Nanobody design against a bacterial MTA/SAH nucleosidase

How does a binder hold a surface where greasy side chains lie right beside charged ones? Covering the first kind pays, while burying the second without a partner costs. That was the problem at this site on the 5'-methylthioadenosine/S-adenosylhomocysteine nucleosidase of Candidatus Thioglobus, and the binder was a 117-residue nanobody. Nothing here was measured: the structures were predicted, and each outcome came from comparing those computed interfaces.

Target sequence: MTKVGIVCAMREEVDKIIATYKLTKIDNHLGYKVYQNNHITLIESNIGKVASTLAATTLINRFNIDRLINIGLAGAINSIPTGSAHFISSVTQHDTFIPFDDYQQDMYQRIDCHVPKHADKAMILTTGDQFITNAVSINNGADMVDMEGFAIAYVANRYDIPITLIKGISDDANHNSKAELFQNLEMSMDQTIALLKTILD

Starting nanobody: QVQLQESGGGLVQAGGSLRLSCKASGIPFILYVVTWYRQAPGKERELVALIGLHISPSTVDSVKGRFTISRDNVQNTVYLEMNNLKPEDTAVYYCNAERFLLGEEYWGQGTQVTVSS

This is the structural model for those sequences.
Amino acid sequence: MTKVGIVCAMREEVDKIIATYKLTKIDNHLGYKVYQNNHITLIESNIGKVASTLAATTLINRFNIDRLINIGLAGAINSIPTGSAHFISSVTQHDTFIPFDDYQQDMYQRIDCHVPKHADKAMILTTGDQFITNAVSINNGADMVDMEGFAIAYVANRYDIPITLIKGISDDANHNSKAELFQNLEMSMDQTIALLKTILD
Amino acid sequence: QVQLQESGGGLVQAGGSLRLSCKASGIPFILYVVTWYRQAPGKERELVALIGLHISPSTVDSVKGRFTISRDNVQNTVYLEMNNLKPEDTAVYYCNAERFLLGEEYWGQGTQVTVSS
Repeated sequence: MTKVGIVCAMREEVDKIIATYKLTKIDNHLGYKVYQNNHITLIESNIGKVASTLAATTLINRFNIDRLINIGLAGAINSIPTGSAHFISSVTQHDTFIPFDDYQQDMYQRIDCHVPKHADKAMILTTGDQFITNAVSINNGADMVDMEGFAIAYVANRYDIPITLIKGISDDANHNSKAELFQNLEMSMDQTIALLKTILD
Repeated sequence: QVQLQESGGGLVQAGGSLRLSCKASGIPFILYVVTWYRQAPGKERELVALIGLHISPSTVDSVKGRFTISRDNVQNTVYLEMNNLKPEDTAVYYCNAERFLLGEEYWGQGTQVTVSS
């Protein structure tokens, strides 16, 4: 049976997944909240690239996983309906600038993500360490913005483990985005979990 | 040994109907995303319809309202009901079964559908 690792940043997102898959907290000495059933291991990473990089690396090195999934909420850069959920075809960053040719190839890459054939339209995600309230400032061709996806995909790519990203739209990445995120969290996570079910059984 | 066996193809006049079947042995179809593809001469293979666990049956726009995909779990068989057939539906139709996270994928041998005007 394939062992699936899930990285998820926010407690509010994690709670929905725990309930859906009947995950139980496991005692560990890693300093993380980790939840399991027979074939899923979920780690609660906290927000941002640093936190999610460390959590994903810990998950891969301390648990036996064959596939990595990042699931969570994102802001829309383009006109994507709030409450919709999407697989991600590729992920990049918008807040990295390294003007040294020999030192930047990995950090500017677009990382291709594993997308099922039943995905309706896969989206381009961009990741950065600031919660975006002005999507106009992002001009790299991405459809959606988050704070974790690239970091987790980077780790998966580093370890040659397949990565799938599933993101639900909770806000329009505008000046009201903080309030919108929490207002729409339950609806958007429900749709995001519906997509997760199409690949998990 | 896993096998997907398509049947039900043939020659039919425009406006007619056919029912394609894909019977699986060696795997339980209920655990798989099952897809019908078709390939016309000189064209690339295209997705026509799919069905799976937690996935509503769906068809591409060009056949919407004319084709219906369904599954019989007892017979371990997936069907494609094709109504109001048109000459542009002429192709070899292939059955595909996949489990995304396992990397398992199986193909049938194909069945010819020919729609005469």

Numbering runs sequentially along each chain, with no antibody scheme. The site combined a target loop (His114 to His118), a helix end and the tail after it (Lys197 to Asp201), and nearby strand residues such as Arg67. Each design was built on, and compared with, the best one so far, called the current lead.

Design 1. The nanobody received leucine in place of Phe29 and alanine in place of Phe100. Phe29, in CDR1, had no consistent target contact, whereas Phe100, in CDR3, lay against the target's His114, Val115, Pro116 and Ile199. Predicted affinity fell, and the complex could not be modelled with confidence. Losing a large ring from a mostly nonpolar patch was the likelier cause, though the mutations were not separated.

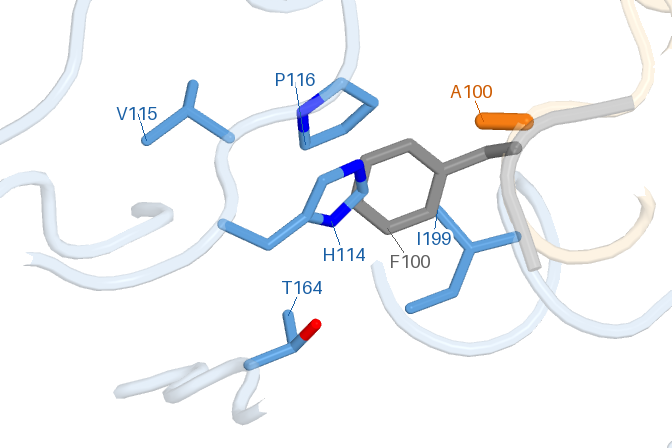
Alanine in place of Phe100 near target Val115, Pro116 and Ile199, with the old side chain gray, the new one orange and target residues blue, as in all the close-ups. The close-ups each come from a single predicted structure, whose polar contacts are dashed; a bond that most other predictions lack is treated as absent in the text.

Design 2. The only mutation was leucine in place of Ile55, a CDR2 residue resting on the target's His118 and Thr198. The modelled interaction got weaker, leaving no reliable binding geometry. These side chains are isomers, so shape probably mattered: isoleucine branches nearer the backbone and fills space differently.

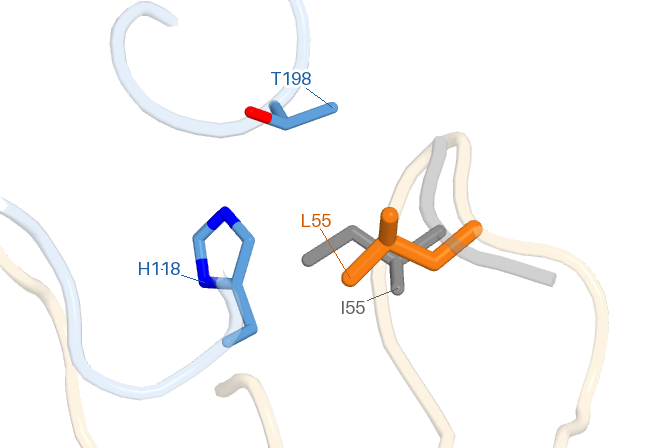
Leucine in place of Ile55, with target His118 and Thr198.

Design 3. CDR3 took glutamine in place of both Glu98 and Leu102. Glu98 had formed a salt bridge with the target's Lys117, and Leu102 had leaned on target Thr2. Down went the predicted affinity, and the nanobody's placement became uncertain. Glutamine keeps glutamate's shape but not its charge, so a lost salt bridge was a plausible, unproven explanation.

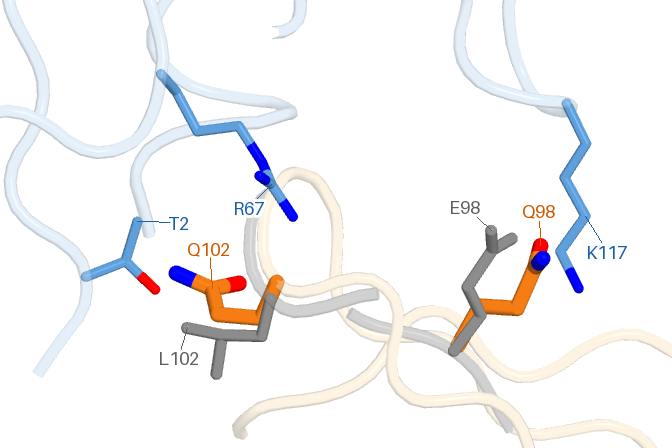
Glutamine in place of Glu98 and Leu102, overlaid on the earlier pose, with target Thr2, Arg67 and Lys117.

Design 4. This one combined glutamine in place of Leu102, the neighbor of target Thr2, with aspartate in place of Glu105, which had only grazed target Lys117. The modelled interaction got stronger, and this became the current lead. Asp105 formed a salt bridge with Lys117, while Gln102 merely brushed Thr2 and Arg67. Elsewhere, the nanobody's Glu98 gained a hydrogen bond to the Lys117 backbone, Val33 met target His118 and Phe100 reached target Thr164, although Asn96 lost its hydrogen bond to Lys117. The shorter acid may have positioned its charge better, but neither mutation was tested alone. Seeing Gln102 accommodated here also cast more suspicion on Gln98 in design 3.

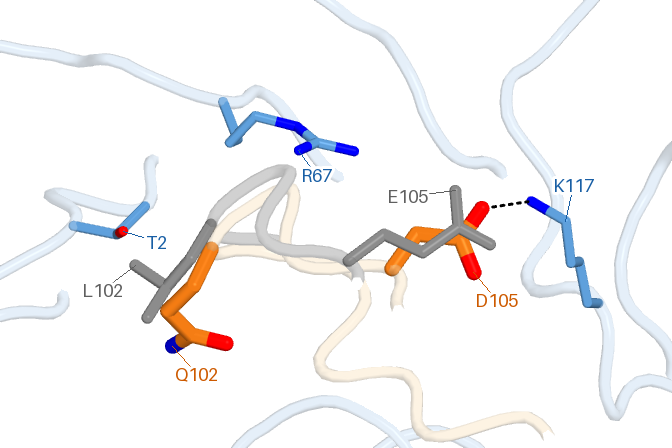
Glutamine in place of Leu102 and aspartate in place of Glu105, with target Thr2, Arg67 and Lys117.

Design 5. Next came leucine in place of Gln102 and lysine in place of Gly103. Both old CDR3 residues had lightly touched target Arg67, and Gln102 had also skimmed Thr2. Predicted affinity fell sharply, with no dependable docking. Since the starting nanobody had accommodated Leu102, the lysine was the stronger suspect. It put a positive charge near an arginine and removed glycine's backbone freedom.

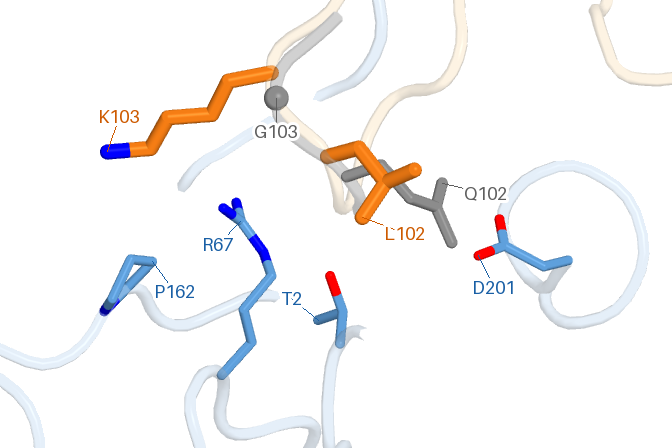
Leucine in place of Gln102 and lysine in place of Gly103, with target Thr2, Arg67, Pro162 and Asp201.

Design 6. The mutations were lysine in place of Val33 in CDR1 and glutamate in place of Leu50 in CDR2. Val33 had sat against the target's His118, which Leu50 only just reached. The modelled interaction got much weaker, and no trustworthy arrangement emerged. Charged groups may have been costly to strip of water around the histidine ring, though either mutation could have been responsible.

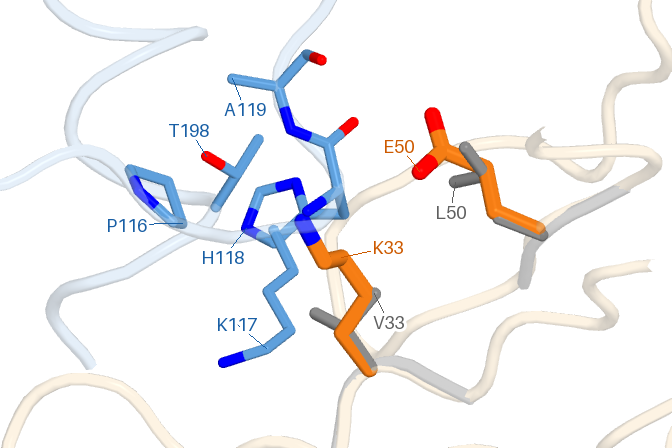
Lysine in place of Val33 and glutamate in place of Leu50, overlaid on the earlier pose, with target Pro116 to Ala119 and Thr198.

Design 7. Here the nanobody carried leucine in place of Val33, beside target His118, and glutamine in place of Phe100. In the current lead, Phe100 covered target His114, Val115, Pro116, Thr164 and Ile199, and its backbone hydrogen-bonded to Arg67. A large fall in predicted affinity followed, and the binding mode was unresolved. A flexible amide was probably a poor substitute for the ring, and leucine may also have crowded position 33.

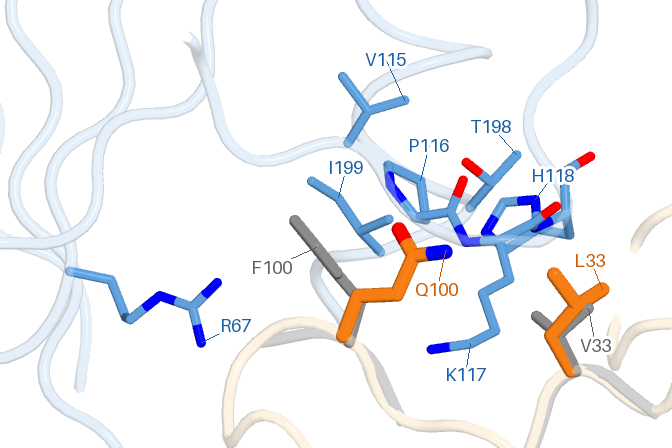
Glutamine in place of Phe100 and leucine in place of Val33, overlaid on the earlier pose, with target Arg67, Val115 to His118, Thr198 and Ile199.

Design 8. A single mutation put asparagine in place of Val33, which had made a nonpolar contact with target His118. Predicted affinity rose, making this the current lead, with Gln102 and Asp105 retained. Asn33 hydrogen-bonded to His118 and to the backbone of target Thr198. The nanobody's Asn96 also settled against Lys117, while Leu53 drew back from target Asp201. A small neutral amide apparently suited this spot because it could satisfy nearby polar groups without adding charge or much bulk.

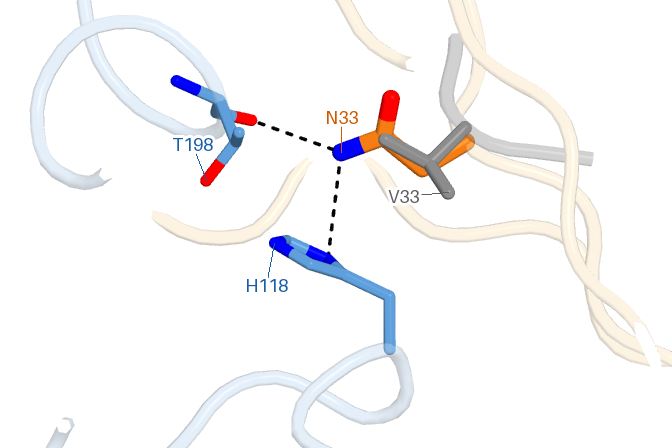
Asparagine in place of Val33, with target His118 and Thr198.

Design 9. CDR3 was given aspartate in place of Glu98 and phenylalanine in place of Asp105. Both old residues had salt bridges to target Lys117, and Glu98 also bonded to its backbone and touched Pro116. The modelled interaction got far weaker and lacked a credible pose. One acid was gone and the other shortened, so the grip on the lysine may have suffered from both sides.

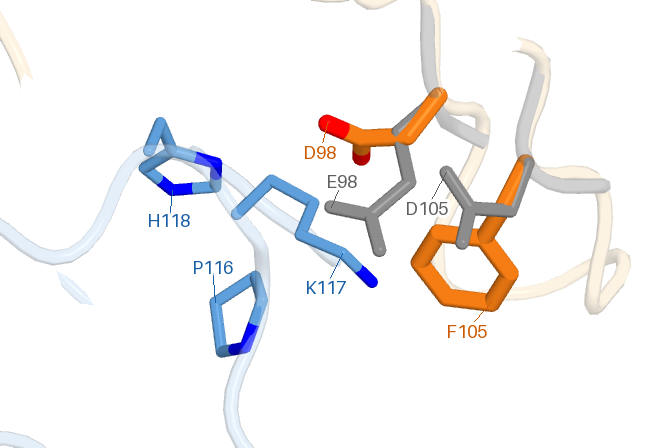
Aspartate in place of Glu98 and phenylalanine in place of Asp105, overlaid on the earlier pose, with target Pro116, Lys117 and His118.

Design 10. This design tested histidine in place of Leu50, which now rested against target His118. Predicted affinity fell steeply, and the nanobody could not be placed reliably. Together with the glutamate in design 6, this suggested that position 50 needed a nonpolar side chain, perhaps because polar atoms found no partners there.

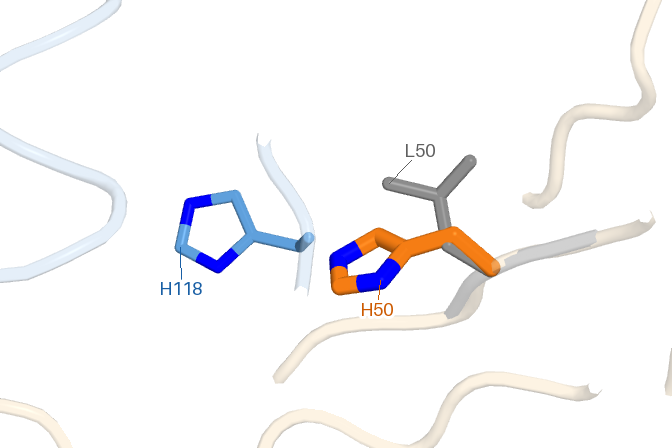
Histidine in place of Leu50, overlaid on the earlier pose, with target His118.

Design 11. The pair was tyrosine in place of His54, a CDR2 residue lying against target Lys197, and glutamate in place of Phe100, the ring on the Val115, Pro116 and Ile199 patch. The result was a much weaker modelled interaction with no convincing geometry. Burying a carboxylate on that patch would be expensive, so Tyr54 could not be judged separately.

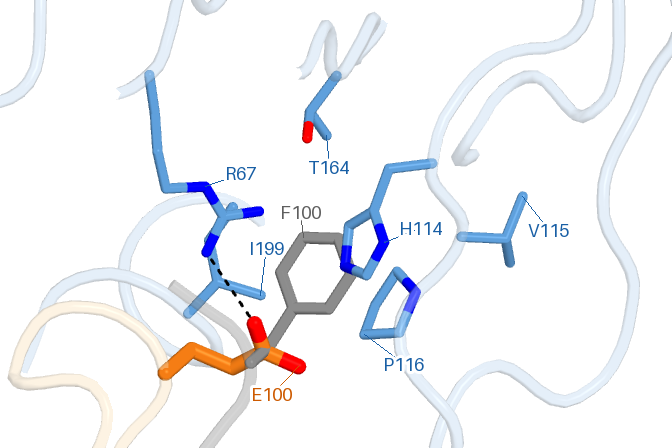
Glutamate in place of Phe100, with target Arg67, His114, Val115, Pro116, Thr164 and Ile199.

Design 12. CDR2 took isoleucine in place of Leu53, which had only a glancing contact with target Asp201. Predicted affinity stayed about the same, and the current lead was kept. Ile53 touched Asp201 just as faintly. Unlike the isomer swap at position 55, this one probably had little close packing to disturb.

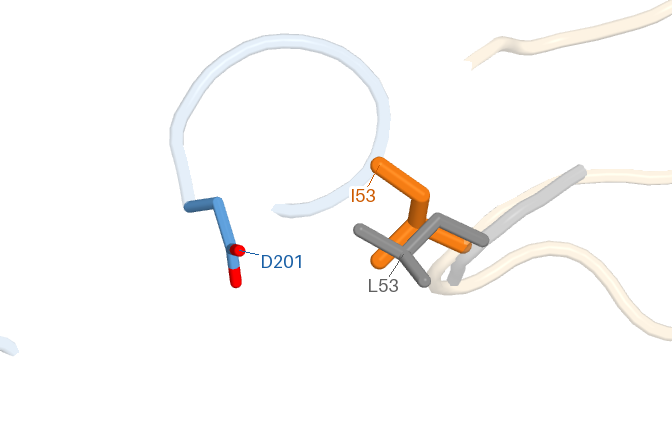
Isoleucine in place of Leu53, with target Asp201.

Design 13. The mutation was phenylalanine in place of Leu101. This CDR3 leucine had nestled among target Arg67, Ile69, Ile199 and Leu200, with its backbone hydrogen-bonded to Arg67. The modelled interaction got weaker. Phe101 kept those neighbors and also reached target Val4, but its backbone bonded to Thr2 instead of Arg67. The larger ring may have pushed the loop out of its preferred position, so touching more of the target did not help.

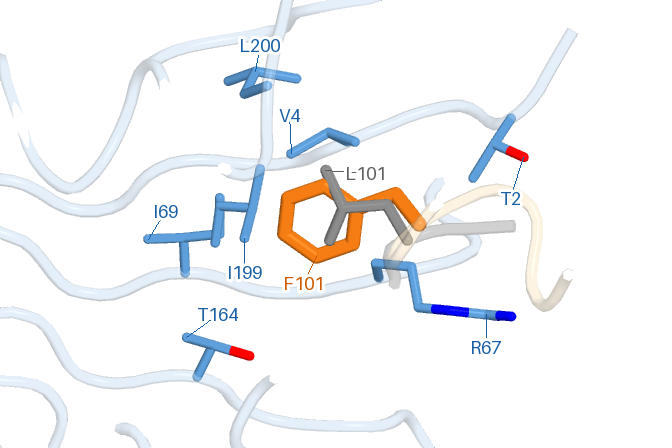
Phenylalanine in place of Leu101, with target Thr2, Val4, Arg67, Ile69, Thr164, Ile199 and Leu200.

Design 14. The nanobody received histidine in place of Thr35 in CDR1 and phenylalanine in place of Leu50. Both old side chains had pressed against target His118. Predicted affinity rose, and this became the current lead. Phe50 stayed on His118, while His35 lay against Lys117. There were losses too: the nanobody's Asn33 no longer hydrogen-bonded to His118, nor Tyr37 to the Lys117 backbone, and Glu98 left Pro116. Better packing by the rings may have outweighed these, and phenylalanine fitted the apparent nonpolar preference at position 50. The contacts alone did not settle the reason, or which mutation deserved credit.

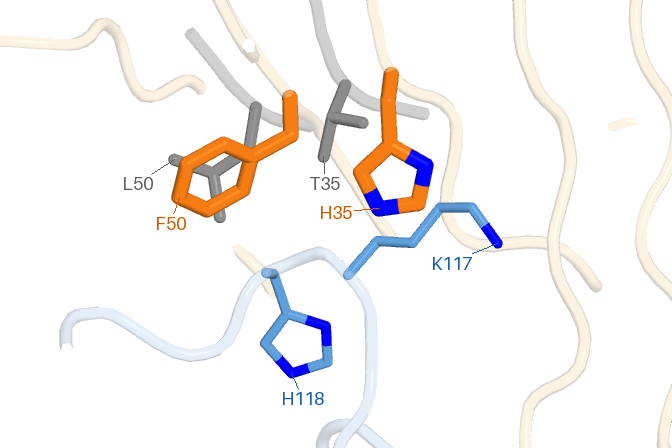
Histidine in place of Thr35 and phenylalanine in place of Leu50, with target Lys117 and His118.

Design 15. This design put leucine in place of Phe50, on target His118, and glutamate in place of Asp105, a salt-bridge partner of target Lys117. The modelled interaction got drastically weaker, and the pose became doubtful. Both residues had been accommodated in the starting nanobody, so context seemed to matter. His35 might have depended on Phe50, or the longer acid might have missed the lysine.

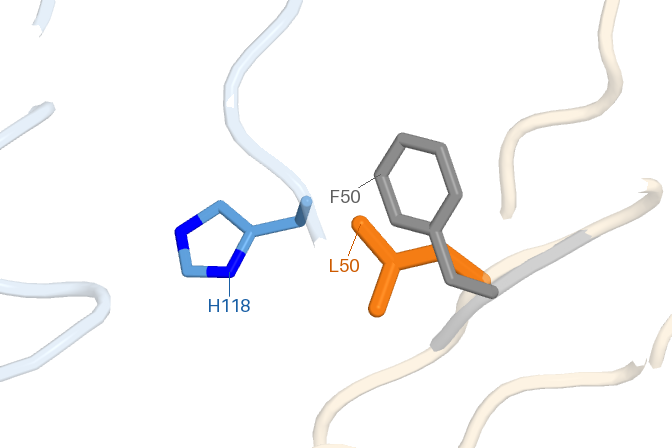
Leucine in place of Phe50, overlaid on the earlier pose, with target His118.

Design 16. The mutations were lysine in place of Asn33, which hydrogen-bonded to the backbone of target Thr198, and serine in place of Phe100, still on its nonpolar patch. Predicted affinity fell a long way, and no reliable complex was obtained. Serine was too small to cover the patch, and lysine was probably ill suited to the asparagine's niche, but their effects could not be disentangled.

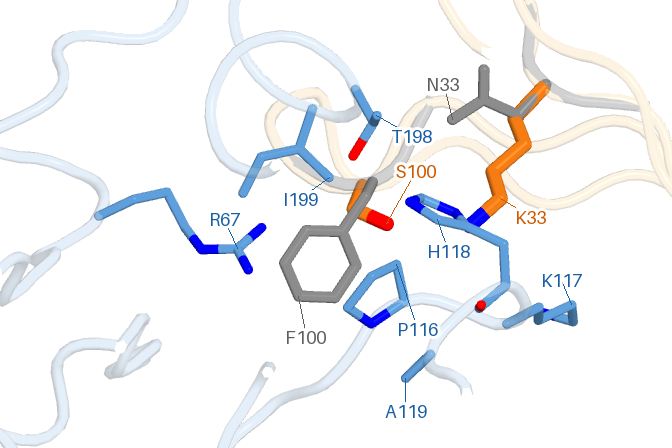
Serine in place of Phe100 and lysine in place of Asn33, overlaid on the earlier pose, with target Arg67, Pro116 to Ala119, Thr198 and Ile199.

The best overall was design 14, which carried Asn33, His35, Phe50, Gln102 and Asp105. Its predicted affinity was far above that of the starting nanobody, and its interface was modelled with confidence.

Final nanobody: QVQLQESGGGLVQAGGSLRLSCKASGIPFILYNVHWYRQAPGKERELVAFIGLHISPSTVDSVKGRFTISRDNVQNTVYLEMNNLKPEDTAVYYCNAERFLQGEDYWGQGTQVTVSS

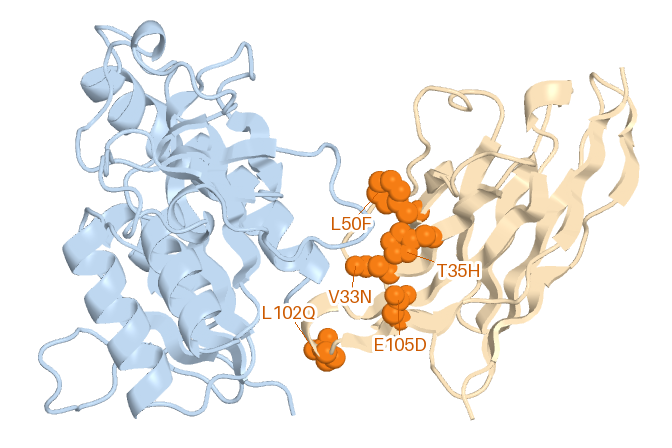
The whole final complex, with the target pale blue, the nanobody pale orange and the side chains that differ from the start as orange spheres.

For this target, the predictions favored a nonpolar CDR3 anchor. Phe100 covered the patch around target Val115, Pro116 and Ile199, Leu101 fitted beside Ile69 and Leu200, and both backbones bonded to Arg67. Every design replacing Phe100 fared worse, although each carried a second mutation. Target Lys117 was best served by the acids Glu98 and Asp105, with the nanobody's His35, Tyr37, Asn96 and Trp107 around it. Target His118 was best met by nonpolar side chains, Phe50 and Ile55, with the small neutral Asn33 nearby bonding to the backbone of target Thr198.

The predictions argued against a larger ring at nanobody position 101, a polar residue at 50 and even leucine at 55. Less directly, they disfavored small or polar residues at 100, lysine at 33 or 103, and removing or resizing the acids facing Lys117. Only peripheral position 53 took a lone conservative swap with little predicted effect.